Interviewer: What are we starting from? The target is an enzyme from Pseudomonadota, possibly just one domain of it: MSNRQLCHIVCFGNPLHGDDGFGPAVYQRLAALPLPDNVRVFDAGTPGLAALALFQGCHEVMVVDAVASGGIPGKLSRLSPNVVTAEITLPGHGIGVGYLLKAVAALPDCPRIEIIAAEILGAAPFRPGLSKPVRQAVDDAFVLLEKYAEQVSRQ

The starting minibinder is: PPFFFDFSFLLKNFSDEELEKFFKEYLKELREVLKIYEKDPRYKKLVELIRDEKEEVEYYLEEVKRRMQ

A model of the two together, with the target as the first chain:
Amino acid sequence: MSNRQLCHIVCFGNPLHGDDGFGPAVYQRLAALPLPDNVRVFDAGTPGLAALALFQGCHEVMVVDAVASGGIPGKLSRLSPNVVTAEITLPGHGIGVGYLLKAVAALPDCPRIEIIAAEILGAAPFRPGLSKPVRQAVDDAFVLLEKYAEQVSRQ
Amino acid sequence: PPFFFDFSFLLKNFSDEELEKFFKEYLKELREVLKIYEKDPRYKKLVELIRDEKEEVEYYLEEVKRRMQ
Repeated sequence: MSNRQLCHIVCFGNPLHGDDGFGPAVYQRLAALPLPDNVRVFDAGTPGLAALALFQGCHEVMVVDAVASGGIPGKLSRLSPNVVTAEITLPGHGIGVGYLLKAVAALPDCPRIEIIAAEILGAAPFRPGLSKPVRQAVDDAFVLLEKYAEQVSRQ
Repeated sequence: PPFFFDFSFLLKNFSDEELEKFFKEYLKELREVLKIYEKDPRYKKLVELIRDEKEEVEYYLEEVKRRMQ
């Protein structure tokens, strides 16, 4: 068609809650770049069904999120949506990305989805600021996503 | 109940007040999705998924309210 495949980079998290600020911090780094015109980056806040709109009208979505799964804090993983859908919604945390992705899979034109996830120990309610390992994870994710945006720009 | 821990786990680990607030907020979100998409037949699969979840959350909310008197 006339346009390249549109790609959304969708960053989740709450900057007021410690390491749950990973996604917002990545967003801030990317928003400062002149991204390719087929790549858009969004600060989507805490995961919820309102984000369904960000998964529509595009070919690909790169999700950027923090997970607390018992791994090494600050470790980045590049995951498929099948791996993430086991995440569970809990009171006080909001709905998780896994729940949202189950709803996204039910969309009439579901985009291709990839996830960059940073391991965290947990959210620290009303304690802004990232731990040292997660600050490093932001730097590492930014490098990966800059390369990703360049790759997608050549599609 | 595909979106959260089973109800027994929630009752054991959270107060009735926390659960009531959680389920009310969750229902509000589910209703908002239905309001946007339910009249569009292209979204039939999504609407069915959300309606099933809404029914289950309504059931759990009523149970929590009973426990609170």

Designer: It has 69 residues and three helices. Its opening loop and first helix lie along the target loop from Ile88 to Pro91. Its second helix crosses target Leu49, Leu52, Ile95 and Tyr99, and its third rests on target Lys102, Ala103 and Ala106. Every structure and outcome here is a computed prediction, not a laboratory measurement.

Interviewer: Each round alters the template, the best binder so far. What comes of Phe4 to Met with Phe22 to Gly?

Designer: Both phenylalanines touch target Thr89, and Phe22, in the second helix, also meets Pro91. The score is about level, so the template stays. Met4 lies against target Tyr99 and Gly22 grazes Pro91, suggesting that neither ring is essential here.

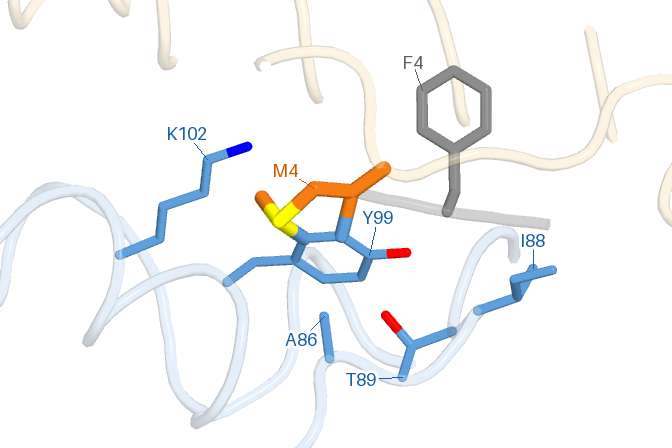
Phe4 to Met, with the old side chain gray, the new one orange, and target residues including Thr89 and Tyr99 blue. Dashes in these pictures mark polar contacts in a single prediction; the discussion ignores those that don't recur across predictions.

Interviewer: And Phe3 to Tyr with Val33 to Tyr?

Designer: Phe3 makes backbone hydrogen bonds with target Thr89 and touches Tyr99, while Val33, in the second helix, sits on target Leu49 and Leu52. The pair is far inferior by the score. Tyr3 meets target Ala86, Tyr33 trades target Leu52 for Ala50, and binder Leu10 leaves target Pro91. Tyrosine may be too bulky for valine's place.

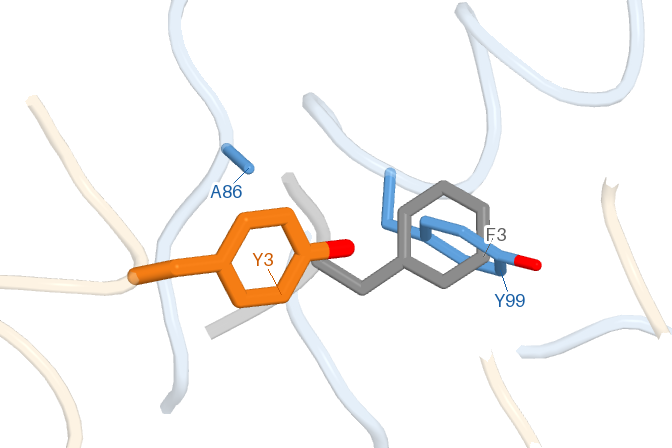
Phe3 to Tyr near target Ala86 and Tyr99, with the old binder laid onto the new pose.

Interviewer: What about Pro2 to Ile with Leu46 to Tyr?

Designer: Pro2 only brushes target Lys102, whereas Leu46, in the third helix, covers target Ala103 and Ala106. This is far inferior, with no reliable placement predicted. Alanines let a helix approach closely, so a large ring may not fit, though the substitutions aren't tested separately.

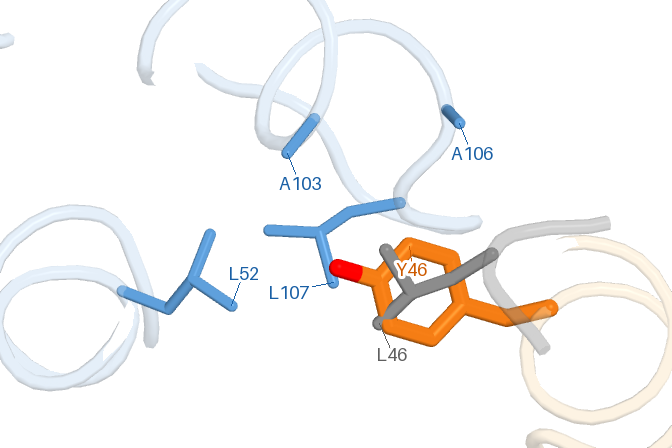
Leu46 to Tyr beside target Leu52, Ala103, Ala106 and Leu107.

Interviewer: How do Arg42 to Met and Tyr43 to Ala fare?

Designer: Both lie in the loop before the third helix. Arg42 grazes target Pro108, while Tyr43 hydrogen-bonds to target Gln56 and rests on Leu107 and Pro108. By the score, the variant is far inferior. Its position becomes uncertain, plausibly because alanine supplies neither the ring nor the hydroxyl.

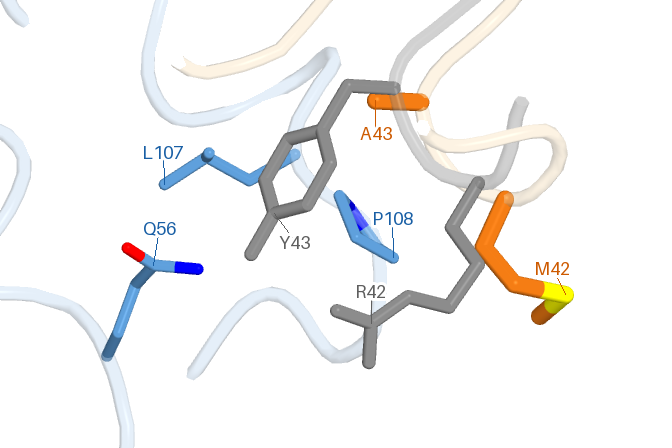
Tyr43 to Ala and Arg42 to Met, with target Gln56, Leu107 and Pro108.

Interviewer: What if Phe3 to Tyr comes with Phe14 to Trp?

Designer: Phe3 meets target Thr89 and Tyr99, and Phe14, in the loop after the first helix, touches target Pro91. The result is comparable, and the template stays. The binder shifts, Tyr3 has no lasting contact, Trp14 skims target Pro91, and binder Leu10 and Phe22 leave that proline. Since Tyr3 is tolerated here, Val33 to Tyr looks the likelier problem in round two.

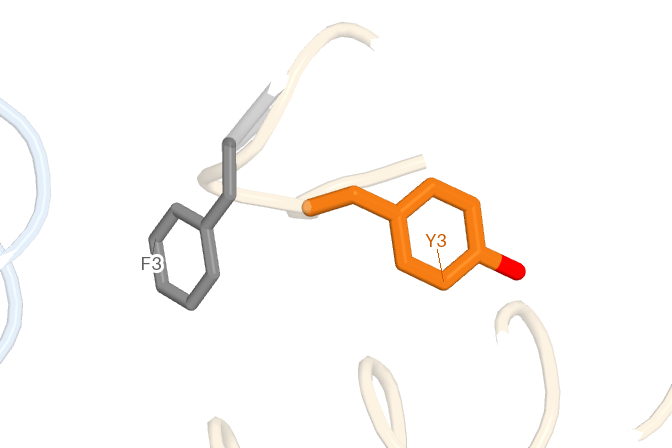
Phe3 to Tyr, with the old binder laid onto the new pose and no target residue close enough to draw.

Interviewer: What does Leu30 to Phe do?

Designer: Leu30, in the second helix, scarcely reaches target Leu49 and Tyr99. The substitution is superior by the score and enters the template. Phe30 presses against both and against target Ile95. Binder Phe5 also gains target Ile95 and Tyr99, while binder Phe3 leaves Tyr99. The larger ring seems to fill a hydrophobic space that leucine leaves open.

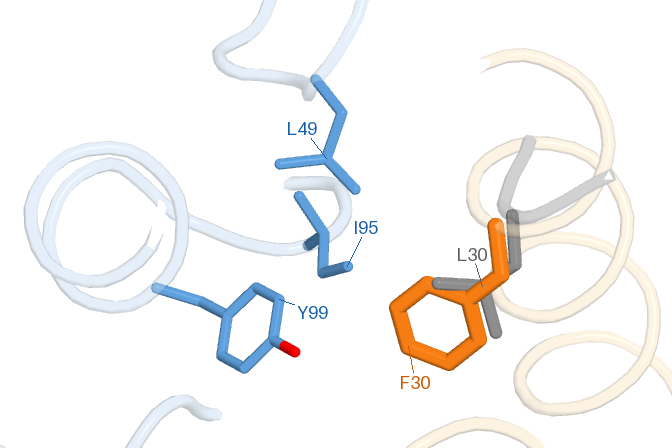
Leu30 to Phe among target Leu49, Ile95 and Tyr99.

Interviewer: And Pro2 to Leu with Glu29 to Val?

Designer: Pro2 now brushes target Ala86. Glu29, in the second helix, hydrogen-bonds to the backbone of target Leu49 and touches Ile95. This round is far inferior. Leu2 grazes target Tyr99, Val29 touches target Leu49, and binder Val33 loses target Leu52. Valine's side chain cannot hydrogen-bond, which is a likely cost.

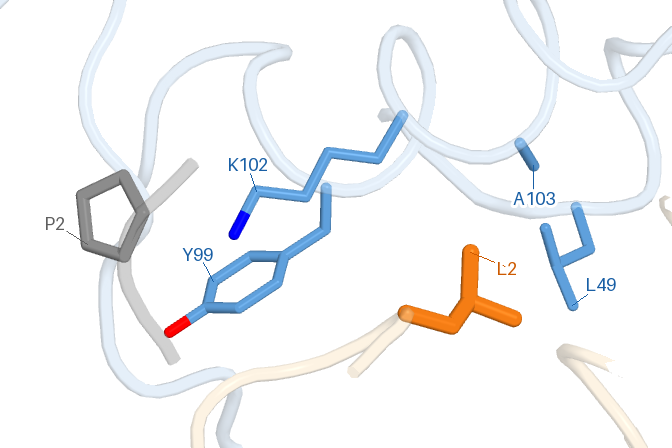
Pro2 to Leu near target Tyr99 and Lys102, with the old binder laid onto the new pose.

Interviewer: How about Pro2 to Glu with Tyr26 to Phe?

Designer: Pro2 skims target Ala86, and Tyr26, in the second helix, lies on target Ile95. The score is essentially unchanged, so neither is kept. Glu2 makes a backbone hydrogen bond with target Lys102, and Phe26 meets target Thr89, Ile95 and Tyr99. Binder Phe5 and Phe30 both lose Ile95, so gains and losses may cancel.

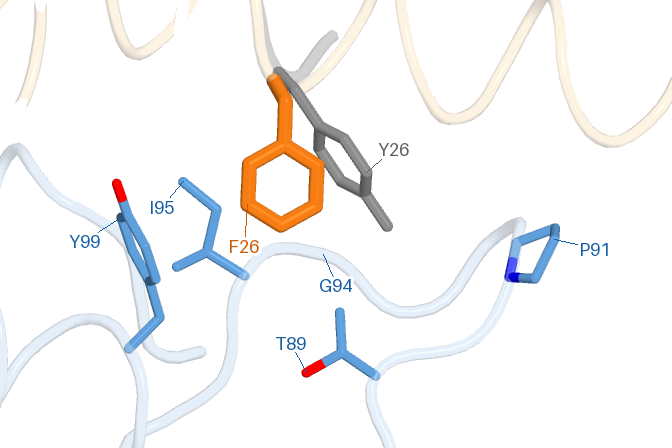
Tyr26 to Phe beside target Thr89, Ile95 and Tyr99.

Interviewer: What follows from Phe9 to Ser with the binder's own Leu49 to Glu?

Designer: Phe9, in the first helix, has no consistent partner, while binder Leu49, in the third, lies against target Lys102 and Ala103. The pair scores as inferior. Neither new residue holds a contact, and binder Phe5 and Phe30 lose target Ile95, although binder Tyr26 gains target Tyr99. Despite the lysine's charge, this patch appears to prefer a nonpolar partner.

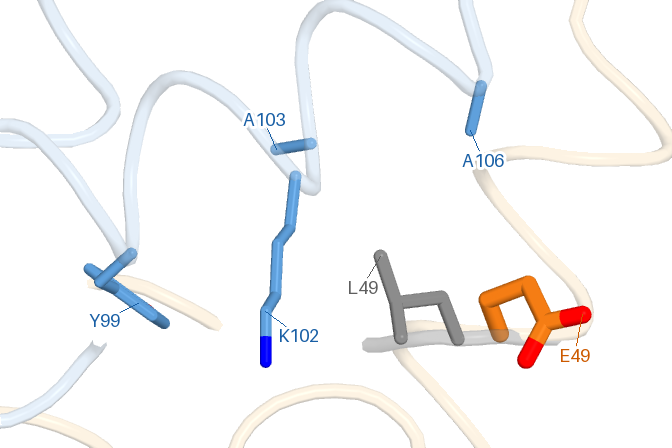
Binder Leu49 to Glu near target Tyr99, Lys102, Ala103 and Ala106.

Interviewer: And binder Leu49 to Lys with Tyr37 to Phe?

Designer: That leucine covers target Lys102 and Ala103, and Tyr37, in the second helix, hydrogen-bonds to target Gln56. The design is far inferior by the score, and no dependable arrangement emerges. Phenylalanine lacks the bonding hydroxyl, and the new lysine could repel target Lys102. Either or both may matter.

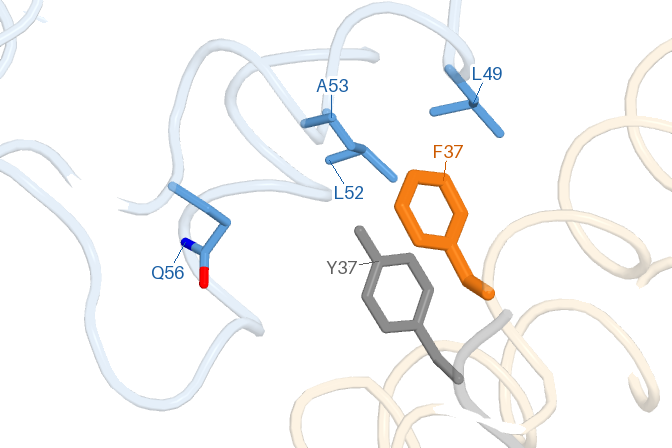
Tyr37 to Phe with target Leu49, Leu52, Ala53 and Gln56.

Interviewer: What happens with Glu53 to Ile?

Designer: Glu53, in the third helix, leans on target Tyr99. Isoleucine is inferior by the score. It only grazes target Ile95, and the binder shifts. Binder Phe9 and Glu29 gain contacts, but Phe4, Phe5 and Phe22 lose target Tyr99, Ile95 and Pro91, respectively. A long, flexible side chain may suit this spot better than a branched one.

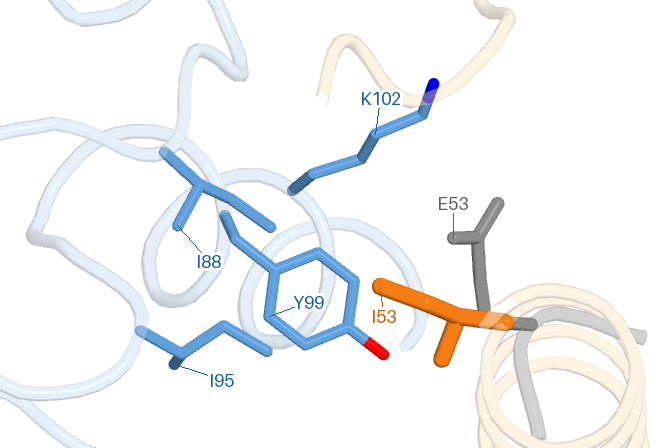
Glu53 to Ile near target Ile95, Tyr99 and Lys102.

Interviewer: What of Phe14 to Leu with Phe30 to Arg?

Designer: Phe14 touches target Pro91, and Phe30 spans target Leu49, Ile95 and Tyr99. The outcome is far inferior. The binder moves, Leu14 has no stable contact, and Arg30 keeps only target Leu49. Binder Ile50 gains that leucine, but binder Phe4, Glu29 and Val33 each lose a partner. Putting a charge into the hydrophobic patch is the probable cause.

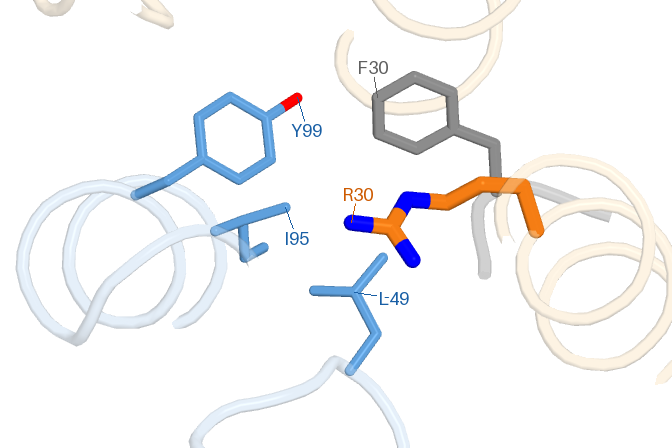
Phe30 to Arg among target Leu49, Ile95 and Tyr99.

Interviewer: How does Phe22 to Gly do alongside Glu25 to Ser?

Designer: In the second helix, Phe22 rests on target Pro91 and Glu25 has no regular contact. The pair is superior by the score and makes the new template. Gly22 skims target Pro91 and Gly92, and Ser25 has no lasting partner, so the contacts don't explain the gain. Gly22 also appears in the level first round, in a different background, so neither substitution can take sole credit.

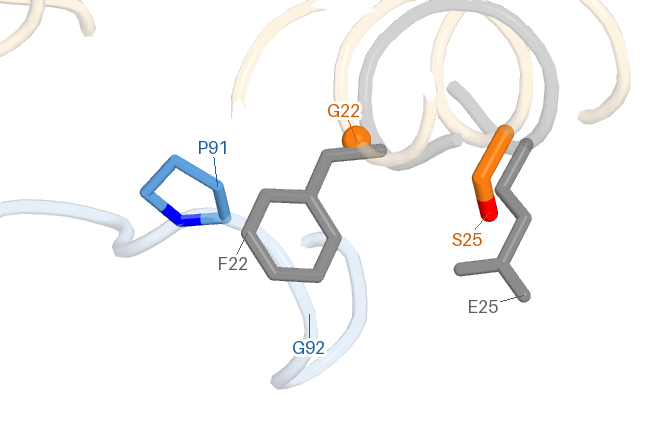
Phe22 to Gly and Glu25 to Ser, with target Pro91 and Gly92.

Interviewer: And Phe3 to Gly with Phe9 to Glu?

Designer: In this template Phe3 brushes target Lys102, and Phe9 sits on target Ile88. The variant scores as superior, and both substitutions carry forward. Gly3 and Glu9 only lightly touch those same partners, and binder Tyr26 no longer rests against target Thr89. Nothing in those contacts accounts for the improvement.

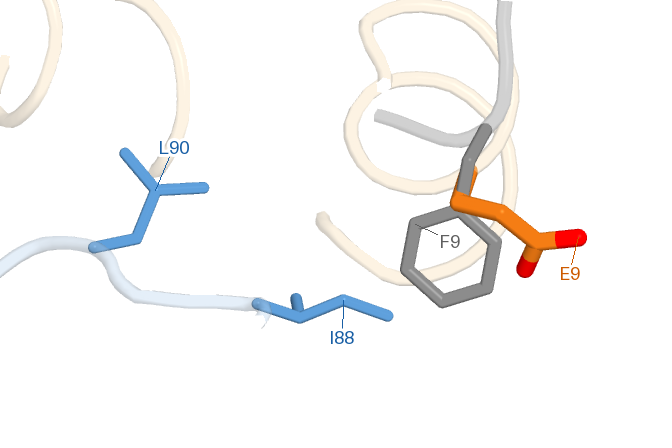
Phe9 to Glu beside target Ile88 and Leu90.

Interviewer: What about Phe5 to Val with Glu53 to Phe?

Designer: Phe5 reaches from the opening loop to target Ile95 and Tyr99, and Glu53 also touches Tyr99. By the score, this is inferior. Val5 meets target Ile88 instead, while Phe53 keeps Tyr99. Binder Tyr26 and Arg42 gain contacts, but binder Phe4 loses target Gly98 and Glu29 stops leaning on target Leu49. Valine may be too short, though replacing Glu53 alone also costs something in round eleven.

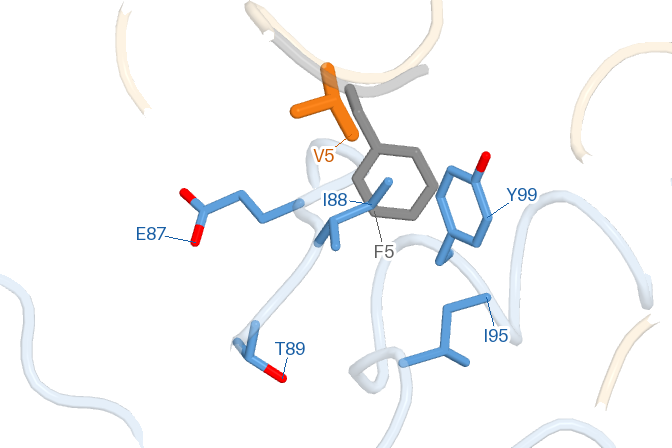
Phe5 to Val near target Ile88, Ile95 and Tyr99.

Interviewer: And Lys45 to Trp?

Designer: Lys45, in the third helix, lies across target Ala106. Tryptophan is far inferior by the score. It hardly reaches that alanine, and binder Leu49 loses target Ala103. The rigid ring probably keeps the helix from seating closely.

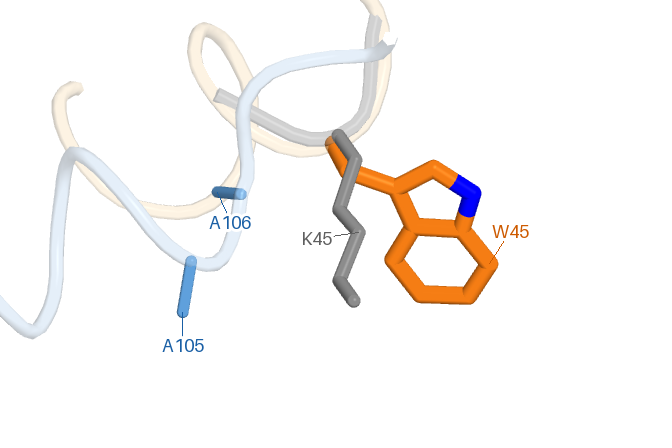
Lys45 to Trp beside target Ala105 and Ala106.

Interviewer: Which design comes out best overall?

Designer: The one carrying Phe3 to Gly, Phe9 to Glu, Phe22 to Gly, Glu25 to Ser and Leu30 to Phe. It is far superior to the start by the score, and its interface is predicted with confidence. Its sequence is: PPGFFDFSELLKNFSDEELEKGFKSYLKEFREVLKIYEKDPRYKKLVELIRDEKEEVEYYLEEVKRRMQ

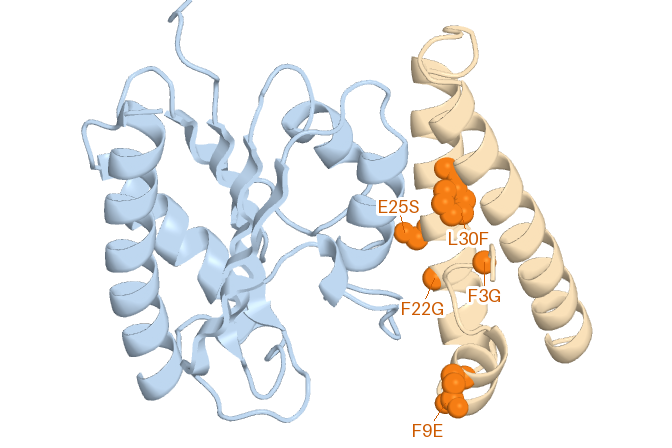
The whole final complex, with the target pale blue, the binder pale orange and the side chains that differ from the start as orange spheres.

Interviewer: So what does this target want from a binder?

Designer: The predictions favor hydrophobic cover over target Leu49, Ile95 and Tyr99, with phenylalanine at binder position 30 and probably at 5. Binder Phe4 and Tyr26 flank that patch, while binder Leu10 and Phe14 cover target Ile88 and Leu90. They also favor keeping the hydrogen bonds from binder Glu29 to the target backbone, and from binder Tyr37 and Tyr43 to target Gln56.

Where the helices approach closely, the preferred binder residues are the modest nonpolar Val33, Leu46 and Leu49 and the flexible Lys45 and Glu53. Rings at binder positions 3, 9 and 22 appear dispensable. The predictions argue against bulky rings at 33, 45 and 46, charge at 30 and 49, and isoleucine at 53, though among those warnings only the ones at 45 and 53 rest on single substitutions.